# Reading a nanobody interface, mutant by mutant

The target is a putative restriction endonuclease domain-containing protein from Cyanophyceae: MLTTKPRFQTFKEYLKYDDNSDKLYELFNGKLIEITPESGLNIEIANFLFLKFASLVGHRRVRGHGLELEVRGEPKNRYPDLTIIREEHIQQLSKRNTIRLFMSPPLLVVEVVSPGDIQRERDYIAKRIQYQDCCIPEILDC

The starting nanobody is: QVQLQESGGGLVQPGGSLRLSCAASGTSSLTYAVGWYRQAPGKERELVASITTSGRKRYAESVEGRFTISRDNVKNTLYLQMNSLKPEDTAMYYCRDFYGDSWGQGTQVTVSS

Backbone model:
Amino acid sequence: MLTTKPRFQTFKEYLKYDDNSDKLYELFNGKLIEITPESGLNIEIANFLFLKFASLVGHRRVRGHGLELEVRGEPKNRYPDLTIIREEHIQQLSKRNTIRLFMSPPLLVVEVVSPGDIQRERDYIAKRIQYQDCCIPEILDC
Amino acid sequence: QVQLQESGGGLVQPGGSLRLSCAASGTSSLTYAVGWYRQAPGKERELVASITTSGRKRYAESVEGRFTISRDNVKNTLYLQMNSLKPEDTAMYYCRDFYGDSWGQGTQVTVSS
């Protein structure tokens, strides 16, 4: 019934893992933590912003929640609700939608934050610290 | 728009040192996140060092312990101190403003006996 997910010491080891699912995972202290689905409202907001940014920079440079961003600290990766990538990322991400620490930082990330949810606000603060540490010049919350 | 100008490149023997400078002018501010890249002949441009808005520094594994990035906000200048230089460090070096997404014109570093 329940299966134990494998552990990984490095993000590079994790990147080789494939359980043949569509699930998104964070790597936290060697453990895989499954990302829970977003609310429909958060998805609607992210889709609206996708349309706005795509009209400005082109659809190839706007990525939704499926973009994986390697960060320092724990977890070792995040999935921003929206990411504006740089021109060089288009080819770099062609086989896997993952920005690594050795790549240029993305231009902008967006997190859709539900007001009044203290736990989500604390989670956003932790994410923002990690994004700033990656040299991401703009971090927006909605 | 942002104008970035690198300087300080040159020919140096293995084991030597160089200090690169990147001067910003116009509306550019090096108080945001900035980085140094290099491009060797026939290779892709690669990020070698970066500094966050708050001053936190990152380095590529190939240069960790040998290169130091720093910033002087009064002079609006970014630096790369390169010590213990190796022939593999031979490349054109560029600075980049991550906020404005602009590049300098580059300065050549050649490490050769």

Numbering runs sequentially along each chain, without an antibody scheme. Every structure here, and every gain, loss or tie, is a computed estimate rather than a measurement.

The site consists mostly of loops. Initially, the binder's CDR3 meets target Arg86, Glu88, Ser104, Pro105, Cys135, Pro137 and Glu138, while CDR2 meets target Arg72, Asp133 and Cys135. Each mutation alters the binder's parent sequence, meaning the best design so far.

## 1. Tyr99Ile

How does Tyr99Ile change binding?

Prediction: It erodes binding sharply. In CDR3, Tyr99 rests against target Pro137 and Glu138 and hydrogen-bonds to the latter. Isoleucine is shorter and has no polar tip, which may matter, but the mutant yields no reliable pose to inspect.

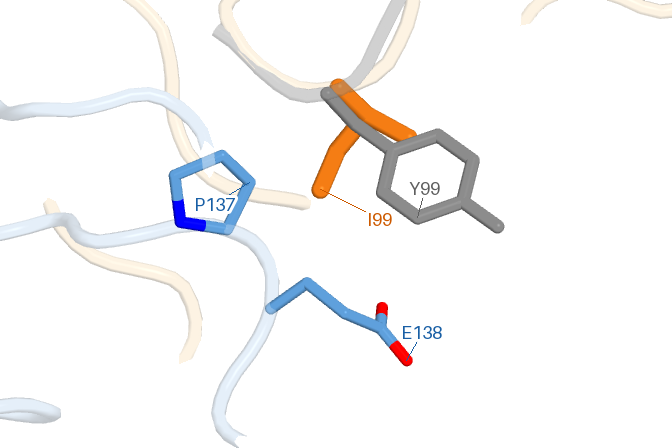
Tyr99Ile near Pro137 and Glu138, with the old side chain gray, the new one orange and target residues blue. Here and below, any dashes link polar atoms that lie close in one sampled model; the discussion ignores those that don't recur across predictions.

## 2. Thr52Asn

Is Thr52Asn worth pursuing?

Prediction: Yes, it binds better. In CDR2, Thr52 lies against target Asp133 and Cys135. Asparagine keeps the Cys135 contact and hydrogen-bonds to the backbone of target Gln132, probably because its amide reaches farther than threonine's hydroxyl. Asn52 joins the parent sequence.

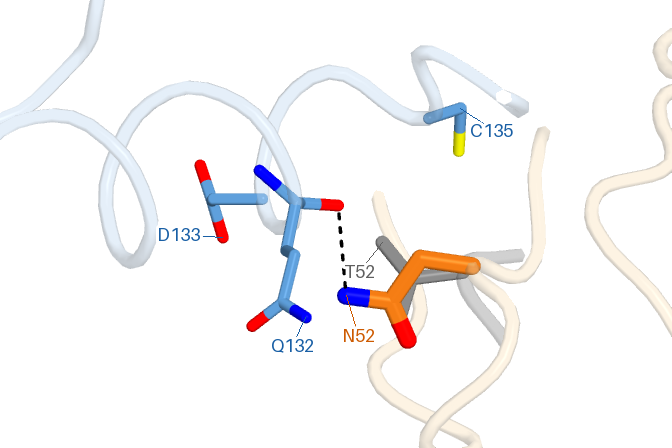
Thr52Asn beside target Gln132, Asp133 and Cys135.

## 3. Arg58Val

If built, would Arg58Val beat the parent sequence?

Prediction: Probably not; it would fall far short. This CDR2 arginine forms a salt bridge with target Asp133, despite lying against the like-charged target Arg72. Valine still touches Arg72 but loses the bridge. Removing the repulsion apparently cannot make up for so short a side chain.

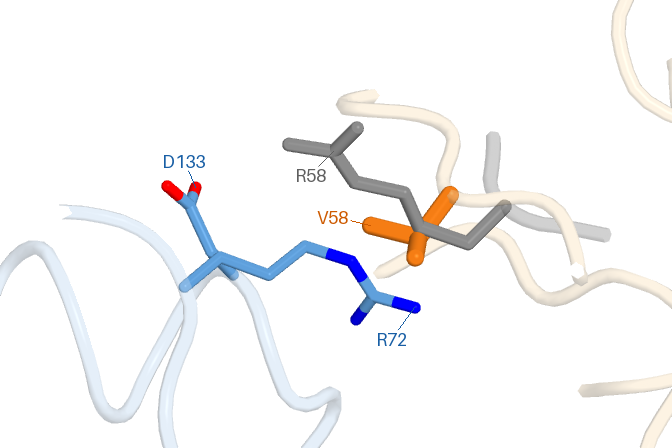
Arg58Val with target Arg72 and Asp133.

## 4. Lys57Thr

What does Lys57Thr do to binding?

Prediction: It boosts binding. Lys57, in CDR2, has no lasting target contact, whereas Thr57 hydrogen-bonds through its backbone to target Arg72. Threonine may favor a suitable backbone shape, and it removes a positive charge from a loop facing that arginine. Thr57 is carried forward.

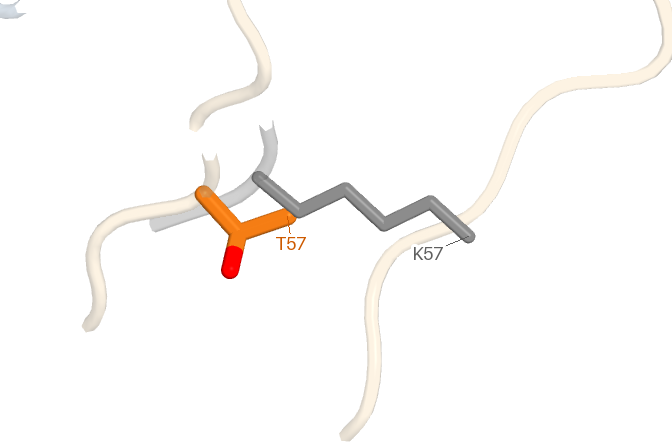
Lys57Thr, with no target residue close enough to draw.

## 5. Tyr99Pro

Does Tyr99Pro deserve a follow-up?

Prediction: No, it binds much worse. Tyrosine's packing against target Pro137 and Glu138 gives way to glancing contacts with Leu107 and Pro137. Binder Thr57 also loses its bond to target Arg72. Like isoleucine, proline may be too compact and inflexible here.

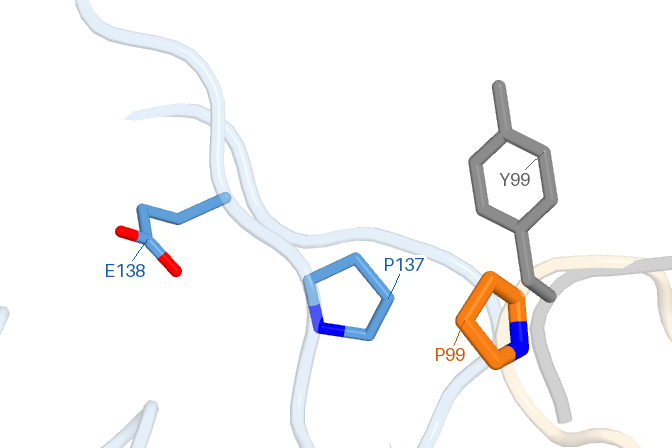
Tyr99Pro near target Pro137 and Glu138.

## 6. Tyr99Arg

Would Tyr99Arg outdo the parent sequence?

Prediction: Most likely, yes. Arginine keeps tyrosine's contact with target Pro137, though not with Glu138. Meanwhile, binder Asn52 leaves target Gln132 and Cys135 to hydrogen-bond with Asp133 and its backbone. A long, polar-tipped residue seems to suit position 99, although the gain may be partly indirect. Arg99 is kept.

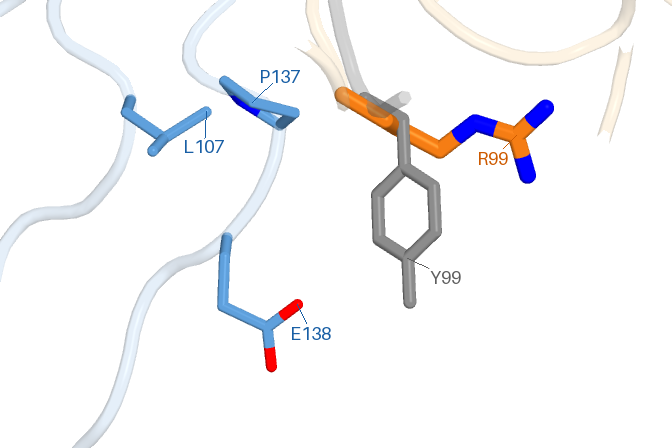
Tyr99Arg with target Leu107, Pro137 and Glu138.

## 7. Phe98Tyr

How does binding respond to Phe98Tyr?

Prediction: It weakens. Both CDR3 rings sit against target Pro105, Cys135 and Pro137, and both residues keep a backbone hydrogen bond to target Arg86. Local contacts therefore leave the loss unexplained. Farther off, binder Asn52 loses its bonds to target Asp133, so the added hydroxyl may nudge the fit.

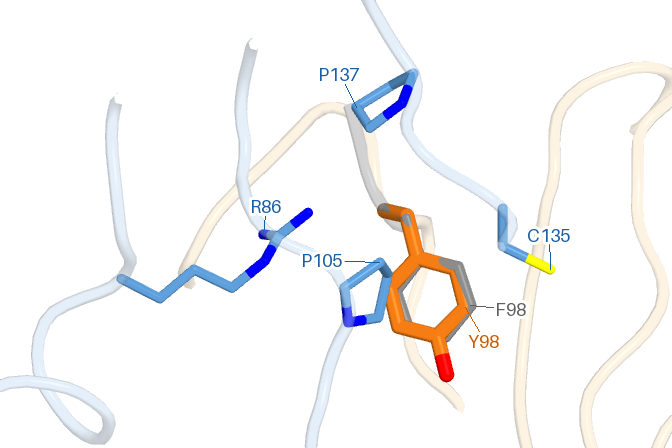
Phe98Tyr among target Arg86, Pro105, Cys135 and Pro137.

## 8. Gly100Pro

Is Gly100Pro worth taking further?

Prediction: No, it binds worse. The backbone of Gly100, in CDR3, hydrogen-bonds to target Arg86. Proline makes no lasting contact, plausibly because its ring restricts the loop's shape. Binder Asn52 also slips from target Asp133 back to Gln132.

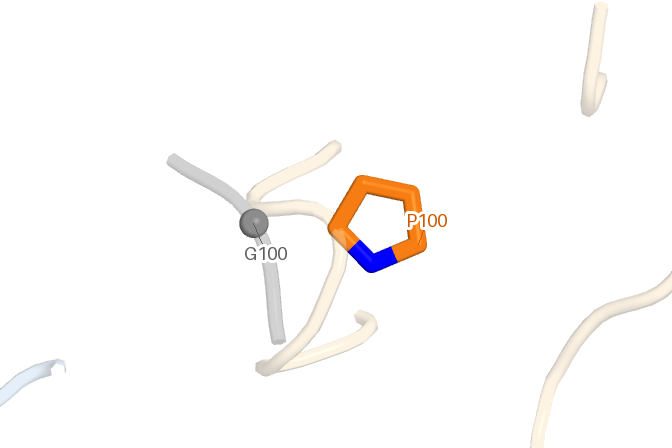
Gly100Pro, with no target residue near enough to show.

## 9. Phe98Leu

Assuming Phe98Leu were made, would it bind better than its parent?

Prediction: Probably not; it would fall short. Leucine retains the backbone bond to target Arg86 and touches Pro105, but gives up Cys135 and Pro137. A flat ring seems to span this nonpolar patch better than a branched chain.

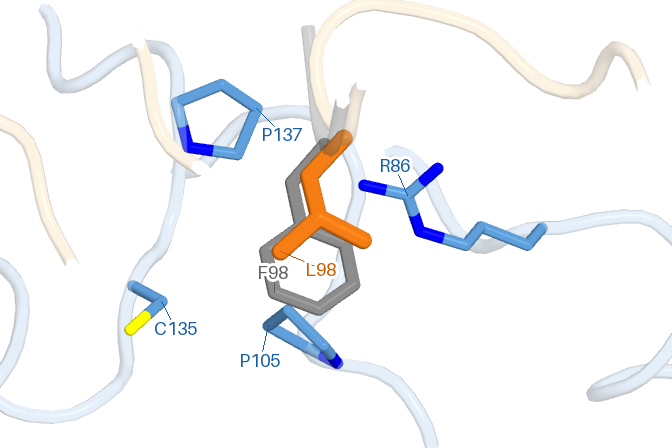
Phe98Leu with target Arg86, Pro105, Cys135 and Pro137.

## 10. Ser50Tyr

Briefly, what is the effect of Ser50Tyr?

Prediction: It erodes binding. Ser50, in CDR2, only grazes target Cys135. Tyrosine presses against target Phe102 and Cys135 and hydrogen-bonds to Arg72, yet binder Asn52 loses its hold on target Asp133. The added bulk may disrupt more than it contributes.

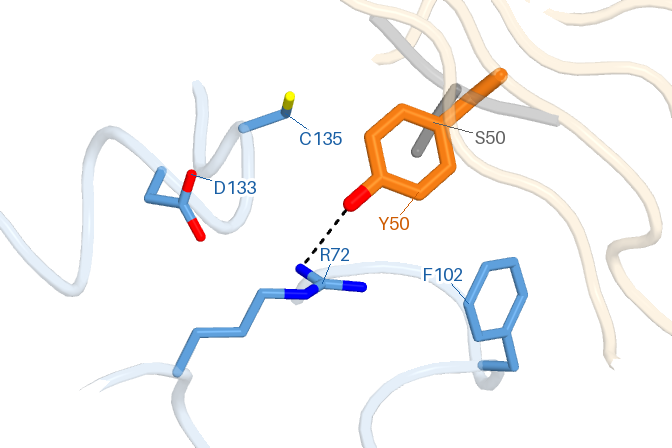
Ser50Tyr amid target Arg72, Phe102, Asp133 and Cys135.

## 11. Tyr32Gly

Does Tyr32Gly merit pursuit?

Prediction: Not for binding, which is about unchanged. Neither residue at this CDR1 position holds a contact with the target, probably explaining why the ring is dispensable. Binder Arg96 gains a hydrogen bond to target Ser104 without evident benefit, and Tyr32 stays.

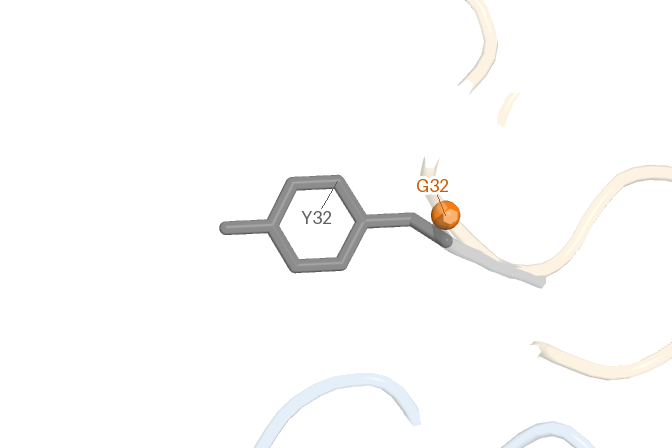
Tyr32Gly, with no target residue within drawing range.

## 12. Arg96Tyr

Once built, would Arg96Tyr surpass the parent sequence?

Prediction: Probably not; it would trail badly. Arg96, in CDR3, forms a salt bridge with target Glu88, close to the positive target Arg86. Tyrosine hydrogen-bonds to target Arg86 and Ser104 instead. The pose shifts, and binder Ala33 and Tyr37 lose their contacts with target Cys135 and Ser104, respectively. The bridge appears to anchor the binder.

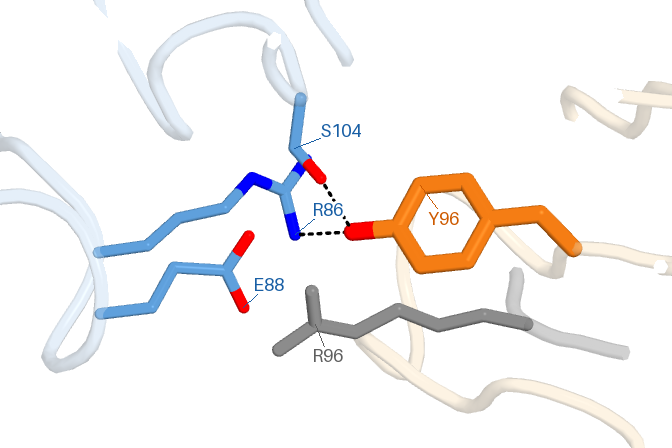
Arg96Tyr with target Arg86, Glu88 and Ser104.

## 13. Thr31Ala

How does Thr31Ala affect binding?

Prediction: It leaves binding essentially as is. This CDR1 position has no sustained target contact before or after, so trimming it presumably costs nothing. The parent sequence keeps Thr31.

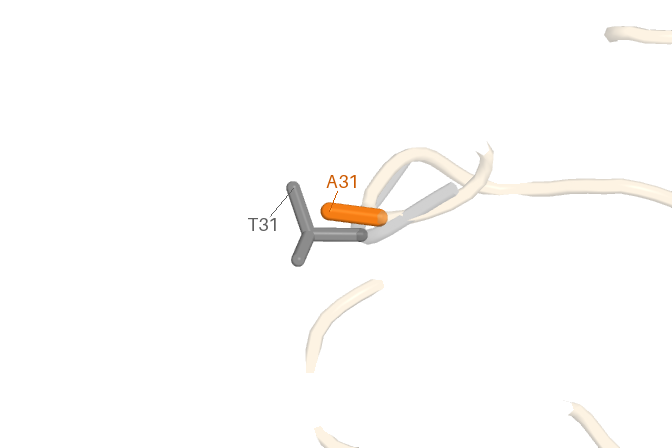
Thr31Ala, with no target residue close enough to appear.

## 14. Phe98Ala

Is Phe98Ala a mutant to pursue?

Prediction: No, it binds worse. Alanine preserves the backbone bond to target Arg86 and the Pro137 contact but loses Pro105 and Cys135. As with tyrosine and leucine, binder Asn52 loses its bonds to target Asp133. Phenylalanine's exact shape may help seat both loops.

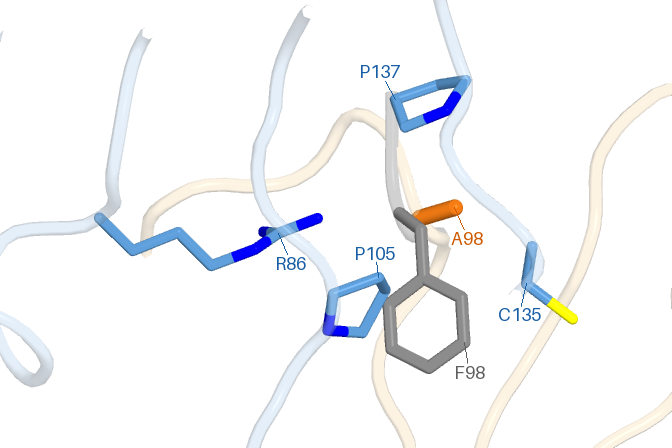
Phe98Ala facing target Arg86, Pro105, Cys135 and Pro137.

## 15. Arg96Lys

Would an Arg96Lys nanobody beat its parent?

Prediction: Probably not; it would fall far short. Lysine remains near the like-charged target Arg86 but misses the salt bridge to Glu88. Positive charge alone seems insufficient: the bridge probably needs arginine's longer reach and broad guanidinium group.

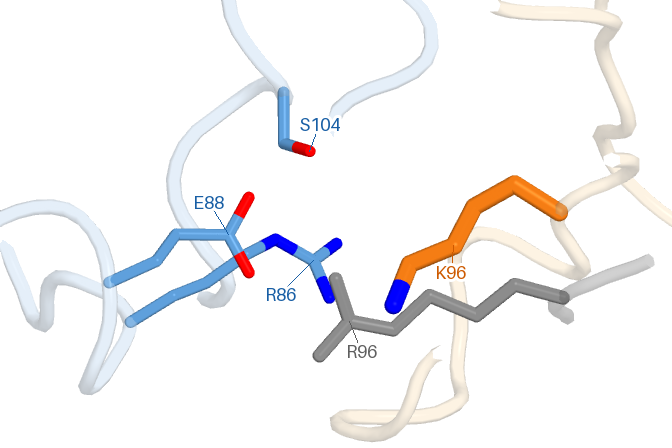
Arg96Lys near target Arg86, Glu88 and Ser104.

## 16. Arg58Tyr

In short, what does Arg58Tyr do to binding?

Prediction: It makes little difference. In the current parent, Arg58 lies against target Leu101 and Phe102 and hydrogen-bonds to the Leu101 backbone. Tyrosine drops that bond but keeps the packing. Taken with the earlier valine mutant, this suggests that size matters more than charge here. Arg58 remains.

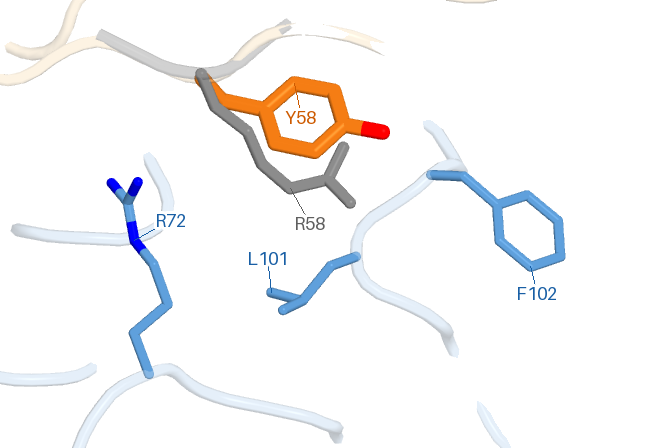
Arg58Tyr with target Arg72, Leu101 and Phe102.

## 17. Gly100Asp

Is Gly100Asp worth adopting?

Prediction: Not for binding; the two are about even. Unlike proline, aspartate preserves the backbone hydrogen bond to target Arg86, and its negative charge finds no salt bridge. The backbone seems to do the work, and Gly100 stays.

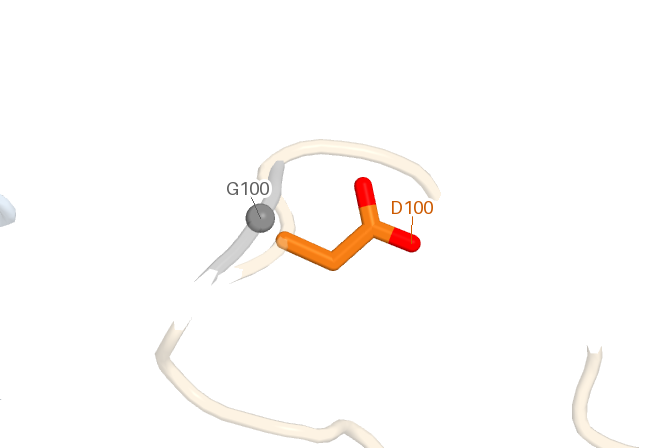
Gly100Asp, with no target residue near enough to draw.

## What the predictions favor

The best design is Thr52Asn/Lys57Thr/Tyr99Arg, which has a confidently modelled interface and is predicted to bind far better than the starting nanobody: QVQLQESGGGLVQPGGSLRLSCAASGTSSLTYAVGWYRQAPGKERELVASINTSGRTRYAESVEGRFTISRDNVKNTLYLQMNSLKPEDTAMYYCRDFRGDSWGQGTQVTVSS

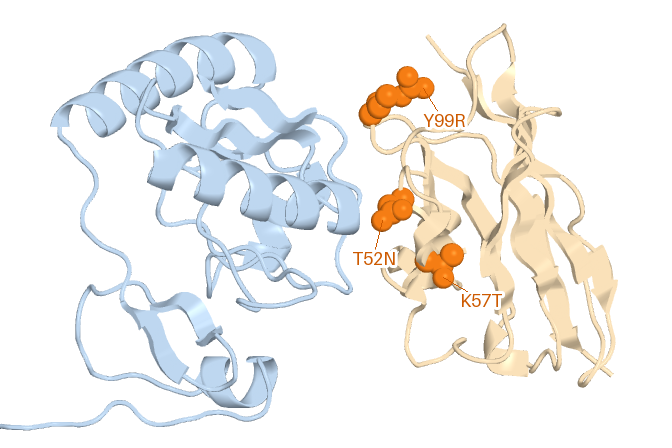
The final complex, with the target pale blue, the binder pale orange and side chains that differ from the start as orange spheres.

In CDR3, the predictions favor arginine at 96 for target Glu88, phenylalanine at 98 across target Pro105, Cys135 and Pro137, and a long, polar-tipped residue at 99, preferably arginine, against Pro137. Position 100 needs a backbone able to bond to target Arg86. Binder Asp101, never varied, adds salt bridges to target Arg61 and Arg86.

In CDR2, they favor asparagine at 52 for target Asp133, threonine at 57 with its backbone bond to target Arg72, and a large residue at 58 against target Leu101 and Phe102. Binder Arg56, also unvaried, pairs with target Asp133.

They disfavor replacing Arg96 or Phe98, even with close relatives, as well as isoleucine at 99, proline at 99 or 100, valine at 58 and tyrosine at 50. Trimming position 31 or 32 brings no predicted benefit.